Interviewer: A tyrosine in a loop is the only aromatic residue of this mostly helical site, on a tetratricopeptide repeat protein from Nostocales.

The target sequence is: MKCPVCGAVYRPPKGSIESPLFSTASSSPSCRRCKADLSDLVRLHDQAIWYHKQAVHLLAQRLYPEAAAHNDRALALYYGNADFHALAGKLSALQGEFREASSSWQQALKFDPQNAIACHCLQAMELMAKNYDT

The starting nanobody is: QVQLQESGGGLVQAGGSLRLSCTTSGFTFSIYYMSWFRQAPGEEREFVGRIKAATGFTRYADSVKGRFTISRDNAKNTFYLQMNSLKTEDTAVYYCAAGLTSKYYDYWGQGTQVTVSS

Structure prediction before any mutation:
């Protein structure tokens, strides 16, 4: 993610002992370049992850429109997450919207060319389209 | 409390261009499908195109593909229909609509008249 003040890249550490940036108790995250307080940015990122996780739970319950609405909120908070776009594609496909699904998976690959879900789902769609034509 | 307001309709000569706006309020714009429909006198309402606000994905009716473009401005809660190469058969009342799915639209504007003269 990028600092909203100066554009410097900020990489929240995952599992780092040094920086539990999701905690409100220990320290305020700041941009290393401009020293801007990044607490709101980190909270929005955490909110986006929470919405995405809710969408995954709703998908497991086969509540596809509700899952899509939660994942769309995650995308509104953090558009550049490849996993959010990959899930958007899966939910579109499960609702019969295959052109939209393909577009979402391609967008996921723009943010992460090695996203496993997007790669697998596009390959599966291409194989199905090839076999249908024969 | 939910409001959709179309603007930008009017009279235009064939081959011309027109830009419609739909300003929205009272709901979370970013999780909606936003669509344009049109209805000519004595005709059924026709799908024109839509955009998914969260992803920017667009889809158009075959009759307008290549001539019409939908875009959005999430900061202004507004979406647009740019109509180019207009034909007399594009004459209709144009409606914006919003729905949580691509199949069902909960909210509708009151419509704006577009008239294309030869």
């Amino acid at each position: 993610m990028k600092c909203p003040v100066c554009g410097a890249v900020y990489r929240p550490p995952k599992g780092s002992i040094e920086s539990p940036l999701f905690s409100t108790a220990s320290s305020s995250p700041s941009c290393r370049r401009c020293k801007a307080d990044l607490s709101d940015l980190v909270r929005l990122h955490d909110q986006a992850i929470w919405y995405h996780k809710q969408a995954v739970h709703l998908l497991a319950q086969r509540l596809y429109p509700e899952a899509a609405a939660h994942n769309d909120r995650a995308l509104a908070l953090y558009y550049g997450n490849a996993d959010f776009h990959a899930l958007a594609g899966k939910l579109s496909a499960l609702q019969g919207e295959f052109r939209e699904a393909s577009s979402s998976w391609q967008q996921a690959l723009k943010f992460d060319p090695q996203n496993a879900i997007a790669c697998h789902c596009l390959q599966a769609m291409e194989l199905m389209a090839k076999n249908y034509d024969t | 409390q939910v409001q959709l307001q179309e603007s930008g309709g009017g009279l235009v000569q064939a081959g011309g261009s027109l830009r419609l706006s739909c300003t929205t309020s009272g709901f979370t714009f970013s999780i909606y499908y936003m669509s344009w429909f049109r209805q000519a006198p004595g005709e059924e309402r026709e799908f024109v195109g839509r955009i998914k606000a969260a992803t920017g994905f667009t889809r158009y009716a075959d009759s307008v593909k290549g001539r019409f473009t939908i875009s959005r401005d999430n900061a202004k809660n507004t979406f647009y229909l740019q109509m180019n190469s207009l034909k007399t058969e594009d004459t209709a009342v144009y409606y914006c609509a919003a729905g949580l799915t691509s199949k069902y639209y909960d909210y509708w504007g009151q419509g704006t008249q577009v008239t294309v003269s030869s």

How should we read what follows?

Designer: All structures and shifts in binding are computed, with none measured. Numbering runs sequentially along each chain, without an antibody scheme. Each step mutates the baseline, the best nanobody so far.

Interviewer: The first is S102R in CDR3. The starting design has no reliable pose, so the serine has no contacts to describe. What happens?

Designer: Predicted affinity increases, and this becomes the baseline. R102 rests against target E97 and forms salt bridges with E97 and E100. A long, positive side chain probably suits this acidic pair.

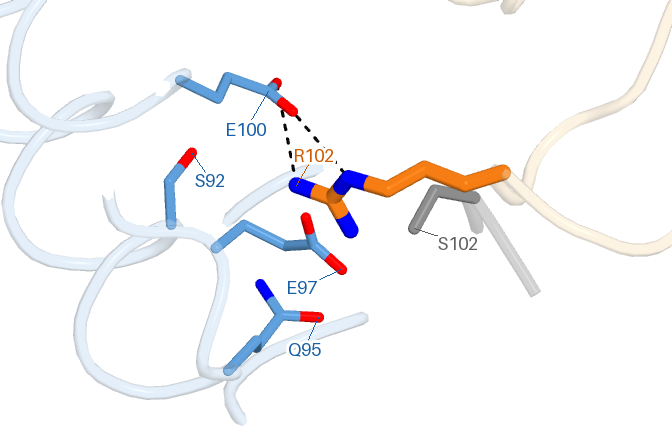
S102R near target S92, Q95, E97 and E100, with the old side chain gray, the new one orange and target residues blue. Throughout, dashed lines are the polar contacts of just the one model drawn; some don't hold up in repeat predictions, and the text doesn't count them.

Interviewer: Next door, T101 has no stable contact with the target. What about T101I?

Designer: It is predicted to be harmful and is dropped. The pose becomes uncertain, leaving no contacts to explain why.

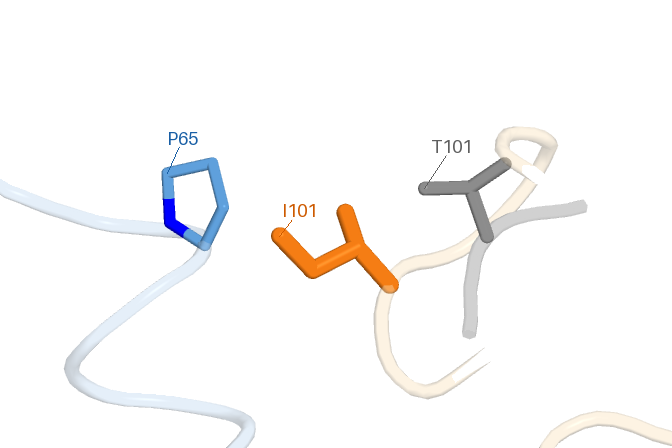
T101I beside target P65.

Interviewer: A53P+R102G changes a CDR2 alanine with no lasting contact, and the arginine paired with target E97 and E100.

Designer: Predicted affinity decreases sharply, and no dependable pose emerges. Glycine cannot make those salt bridges, and proline may distort CDR2, so either could contribute.

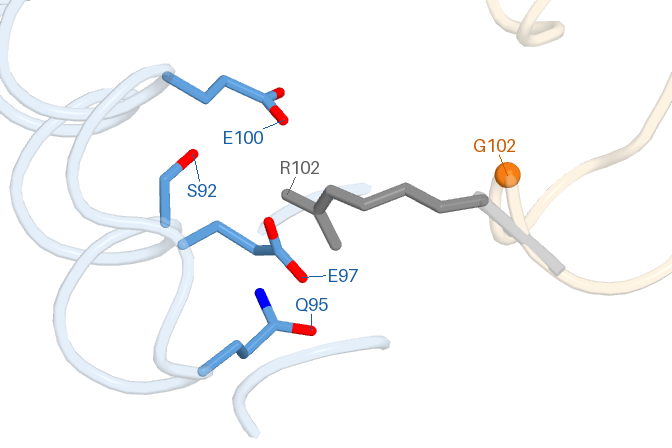
R102G laid onto the earlier pose, near target E97 and E100.

Interviewer: In Y33A+R102S, both old residues meet target E100: CDR1's Y33 by packing and a hydrogen bond, R102 by a salt bridge.

Designer: The pair is inferior by the score and cannot be placed reliably. Shorter side chains probably fail to reach E100, though their separate effects are unresolved.

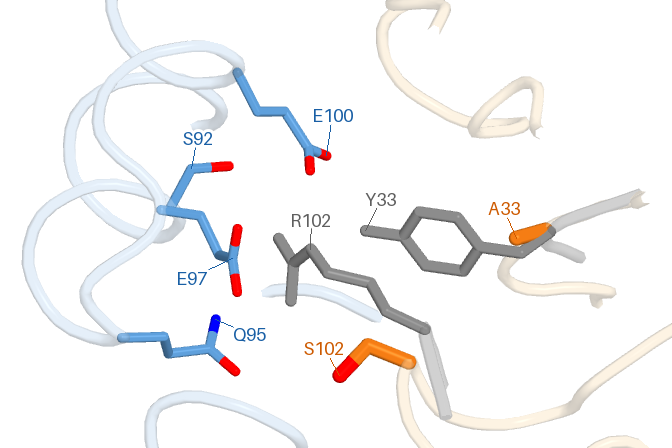
Y33A+R102S laid onto the earlier pose, near target E97 and E100.

Interviewer: How does I31R+R102N fare? I31 in CDR1 lies against target D72 and R73, while R102 holds the glutamates.

Designer: It is predicted to be very harmful, with no clear pose. Asparagine lacks arginine's reach and charge, and an arginine added in CDR1 apparently does not compensate.

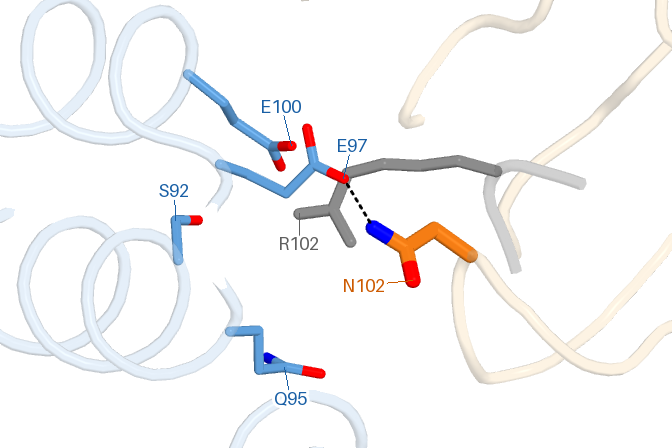
R102N near target E97 and E100.

Interviewer: And R102G alone, replacing the partner of target E97 and E100?

Designer: Predicted affinity decreases, and the pose is again unsettled. This isolates position 102: the likely cost is losing the salt bridges, perhaps along with a floppier loop.

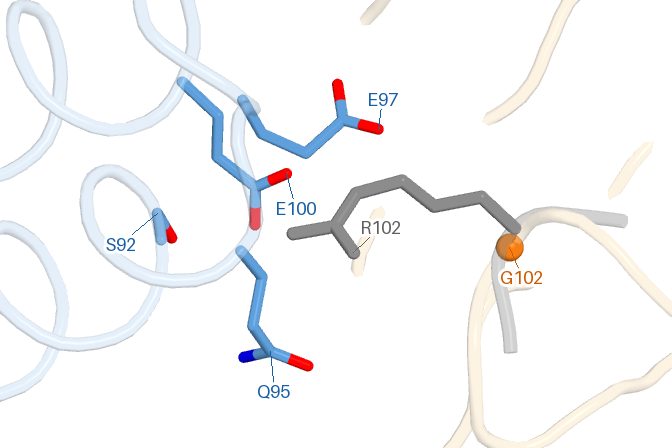
R102G with target S92, Q95, E97 and E100.

Interviewer: A54M+R102Y changes that same arginine, plus a CDR2 alanine sitting against target D72.

Designer: It is far inferior by the score and has no trustworthy pose. Tyrosine offers the glutamates no positive charge, which may explain it. Methionine's own effect is unknown.

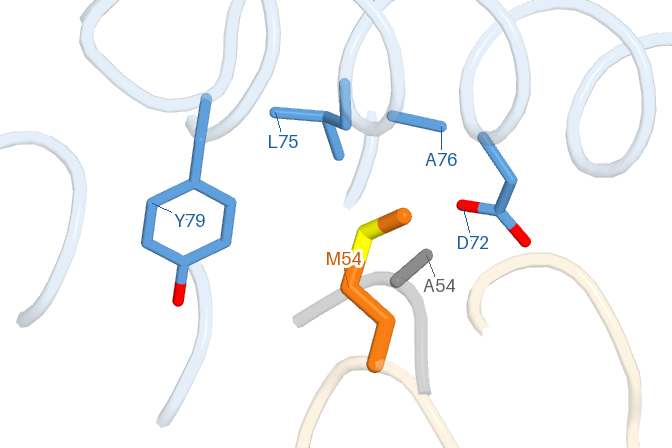
A54M near target D72, L75, A76 and Y79.

Interviewer: T28 in CDR1 just grazes target R73. What does T28R do?

Designer: It is predicted to be harmful. Repulsion between the arginines is plausible, but there is no reliable pose to support that.

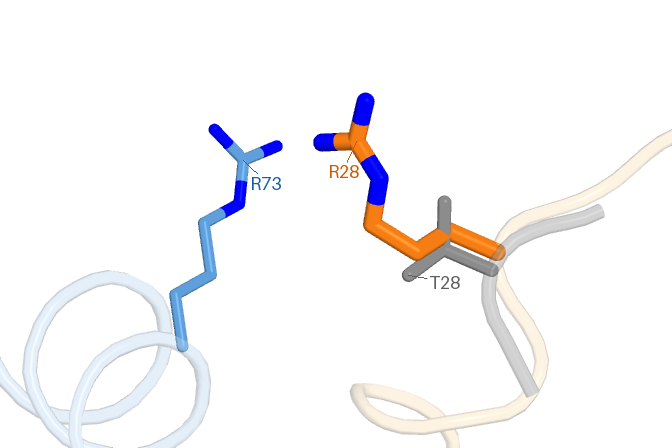
T28R beside target R73.

Interviewer: What about A54K+R102Y, where the alanine meets target D72 and the arginine meets E97 and E100?

Designer: Predicted affinity decreases greatly, and the placement is uncertain. Lysine could in principle pair with D72, but any benefit seems too small to offset losing R102. The baseline still carries only S102R.

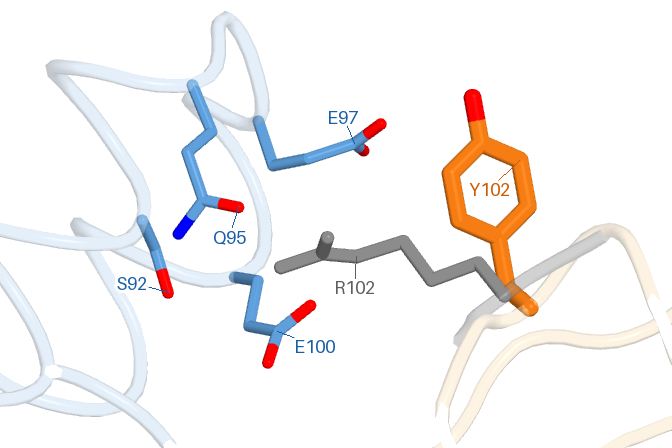
R102Y laid onto the earlier pose, near target E97 and E100.

Interviewer: A54V+Y104K changes the alanine against target D72 and a CDR3 tyrosine with no consistent contact.

Designer: Predicted affinity increases greatly, and both mutations are kept. V54 nestles against target D72, L75 and A76, while K104 finds no steady partner. Binder R59 gains a salt bridge to E97, and R102 gains a hydrogen bond to target Q95 while losing its E97 salt bridge. Binder I31 stops packing against D72, and T55 loses a backbone hydrogen bond to target Y79.

Valine's extra methyl groups plausibly fit the small hydrophobic patch, but neither mutation can be credited alone.

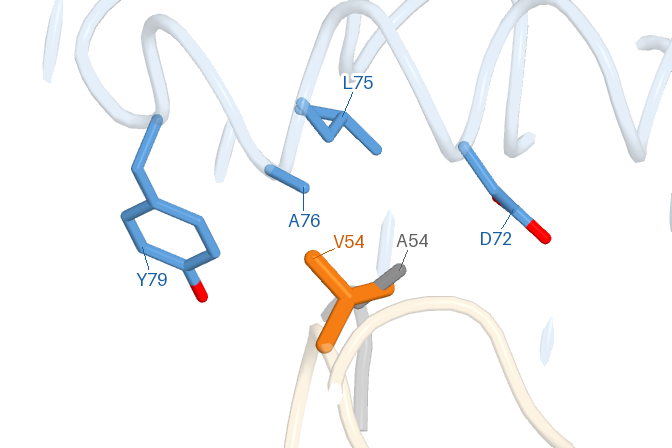
A54V near target D72, L75, A76 and Y79.

Interviewer: The binder's L100, in CDR3, makes no persistent contact. What follows from L100K?

Designer: It is predicted to be harmless but brings no real gain, so the baseline stays. The lysine lies near target R73, a like charge that presumably offers it nothing.

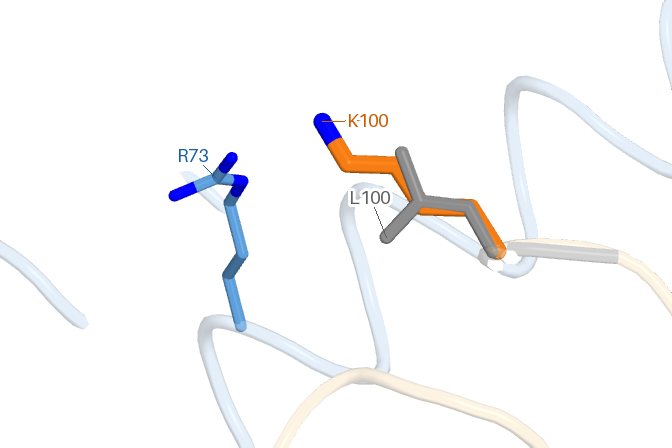
L100K beside target R73.

Interviewer: R102 now hydrogen-bonds to target S92 and Q95, leans on E97 and forms a salt bridge with E100. What does the reversion R102S do?

Designer: Predicted affinity decreases. Serine only brushes E97 and is probably too short to span that polar cluster.

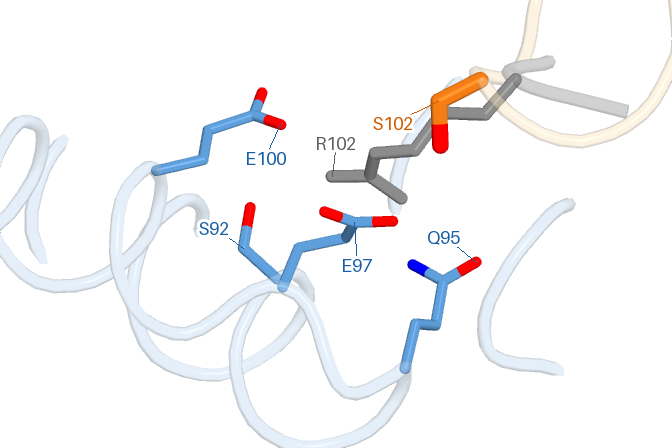
R102S with target S92, Q95, E97 and E100.

Interviewer: T55S+R102K alters a CDR2 threonine in faint contact with target Y79, and the arginine in that cluster.

Designer: The pair is far inferior by the score. S55 still skims Y79. K102 packs against E97 and forms salt bridges with both glutamates, but lacks the hydrogen bonds to S92 and Q95. Charge alone may therefore be insufficient, although T55S could share the blame.

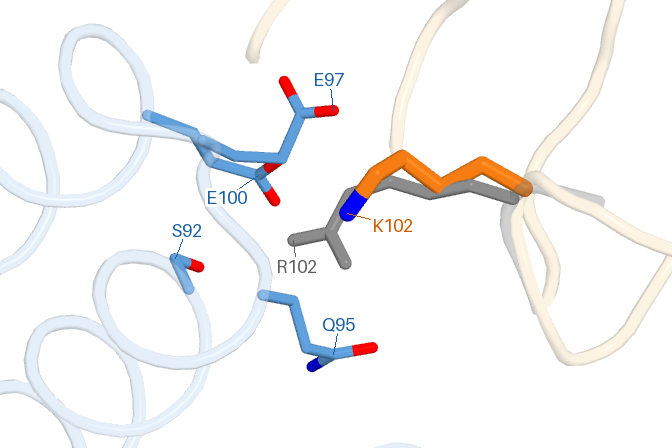
R102K with target S92, Q95, E97 and E100.

Interviewer: And V54A+R102S? The valine covers target D72, L75 and A76, and the arginine spans the polar cluster.

Designer: That is predicted to be very harmful. A54 touches only D72, and S102 hydrogen-bonds to E97. Binder T55 regains its backbone bond to Y79, while R59 loses its bridge to E97. The drop exceeds that of R102S alone, suggesting that valine's packing matters.

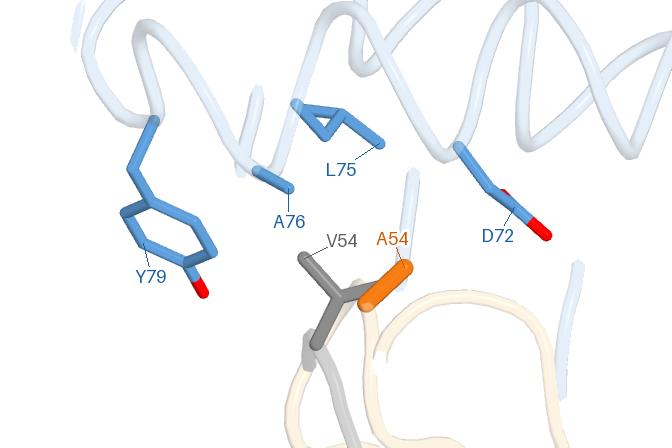
V54A near target D72, L75, A76 and Y79.

Interviewer: R102Y by itself puts a ring where arginine meets target S92, Q95, E97 and E100. How does it compare?

Designer: Predicted affinity decreases steeply, so R102 stays. Tyrosine hydrogen-bonds to E97 and the Q95 backbone and lies against E97, but that apparently cannot replace the E100 salt bridge and S92 hydrogen bond.

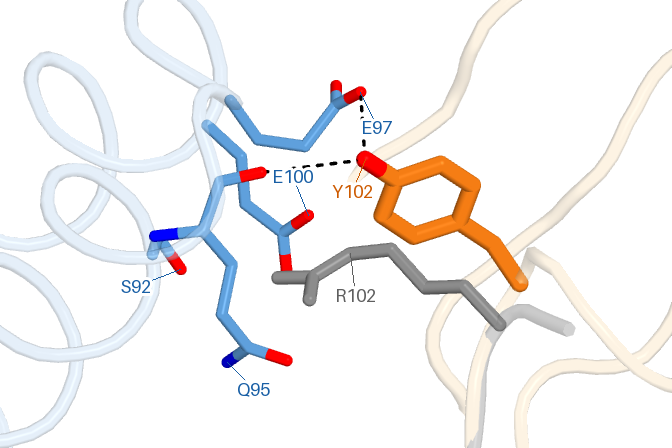
R102Y with target S92, Q95, E97 and E100.

Interviewer: K52 in CDR2 forms salt bridges with target D72 and E100. What about K52R?

Designer: It is predicted to be helpful and joins the baseline. R52 keeps both bridges and adds a hydrogen bond to target S92, though binder Y33 loses its hydrogen bond to E100. Arginine's broad guanidinium group can probably serve more partners than lysine's amine.

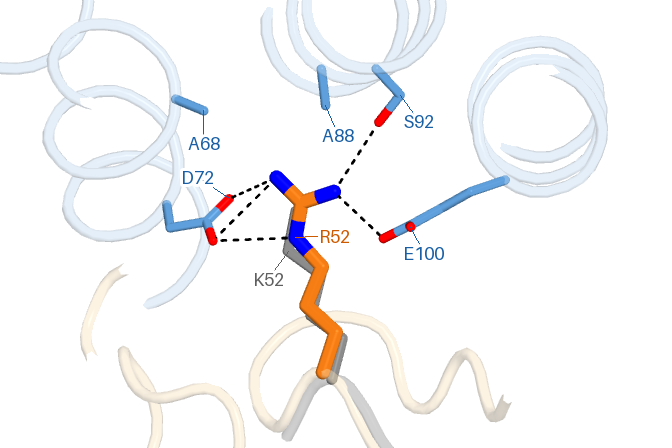
K52R among target D72, S92 and E100.

Interviewer: In A53V+T101I, the alanine has no stable contact, and the threonine now rests on target P65. What is the outcome?

Designer: The pair is superior by the score and is kept. V53 has no steady partner either, I101 rests on P65, and binder K103 gains a salt bridge to target E97. Isoleucine may suit proline's nonpolar ring, yet T101I alone is predicted to be harmful on the earlier baseline. The gain could depend on V53 or the intervening mutations, and the contacts do not settle which.

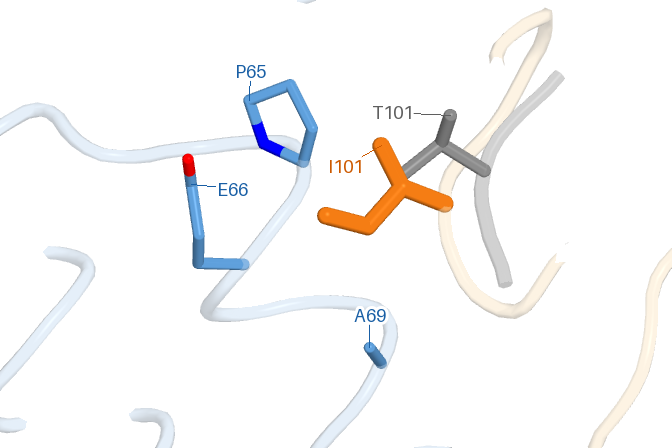
T101I near target P65, E66 and A69.

Interviewer: Which design is best overall?

Designer: The one carrying K52R+A53V+A54V+T101I+S102R+Y104K. It is far superior to the start by the score, and its interface is predicted with confidence.

Its sequence is: QVQLQESGGGLVQAGGSLRLSCTTSGFTFSIYYMSWFRQAPGEEREFVGRIRVVTGFTRYADSVKGRFTISRDNAKNTFYLQMNSLKTEDTAVYYCAAGLIRKKYDYWGQGTQVTVSS

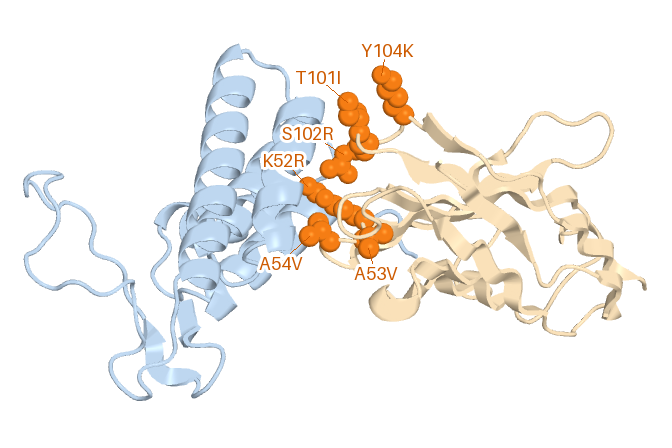
The final complex, with the target pale blue, the binder pale orange and side chains that differ from the start as orange spheres.

Interviewer: So what does this target want from a binder?

Designer: The predictions favor positive side chains that also offer several hydrogen bonds. Binder R102 engages target S92, Q95, E97 and E100, and binder R52 links D72, S92 and E100. The binder's R59 and K103 add salt bridges to E97.

Around that core, they favor nonpolar packing, most clearly a valine at binder position 54 against target D72, L75 and A76. The final model also places binder I31 on target R73, I101 on P65, and F57 on R99, E100 and S103, though their individual worth is unproven.

They argue against making position 102 small, neutral or aromatic, and even lysine is doubtful there. Positive charge also needs the right neighbor: added near target R73, at binder position 28 or 100, it is predicted to be harmful or to gain nothing.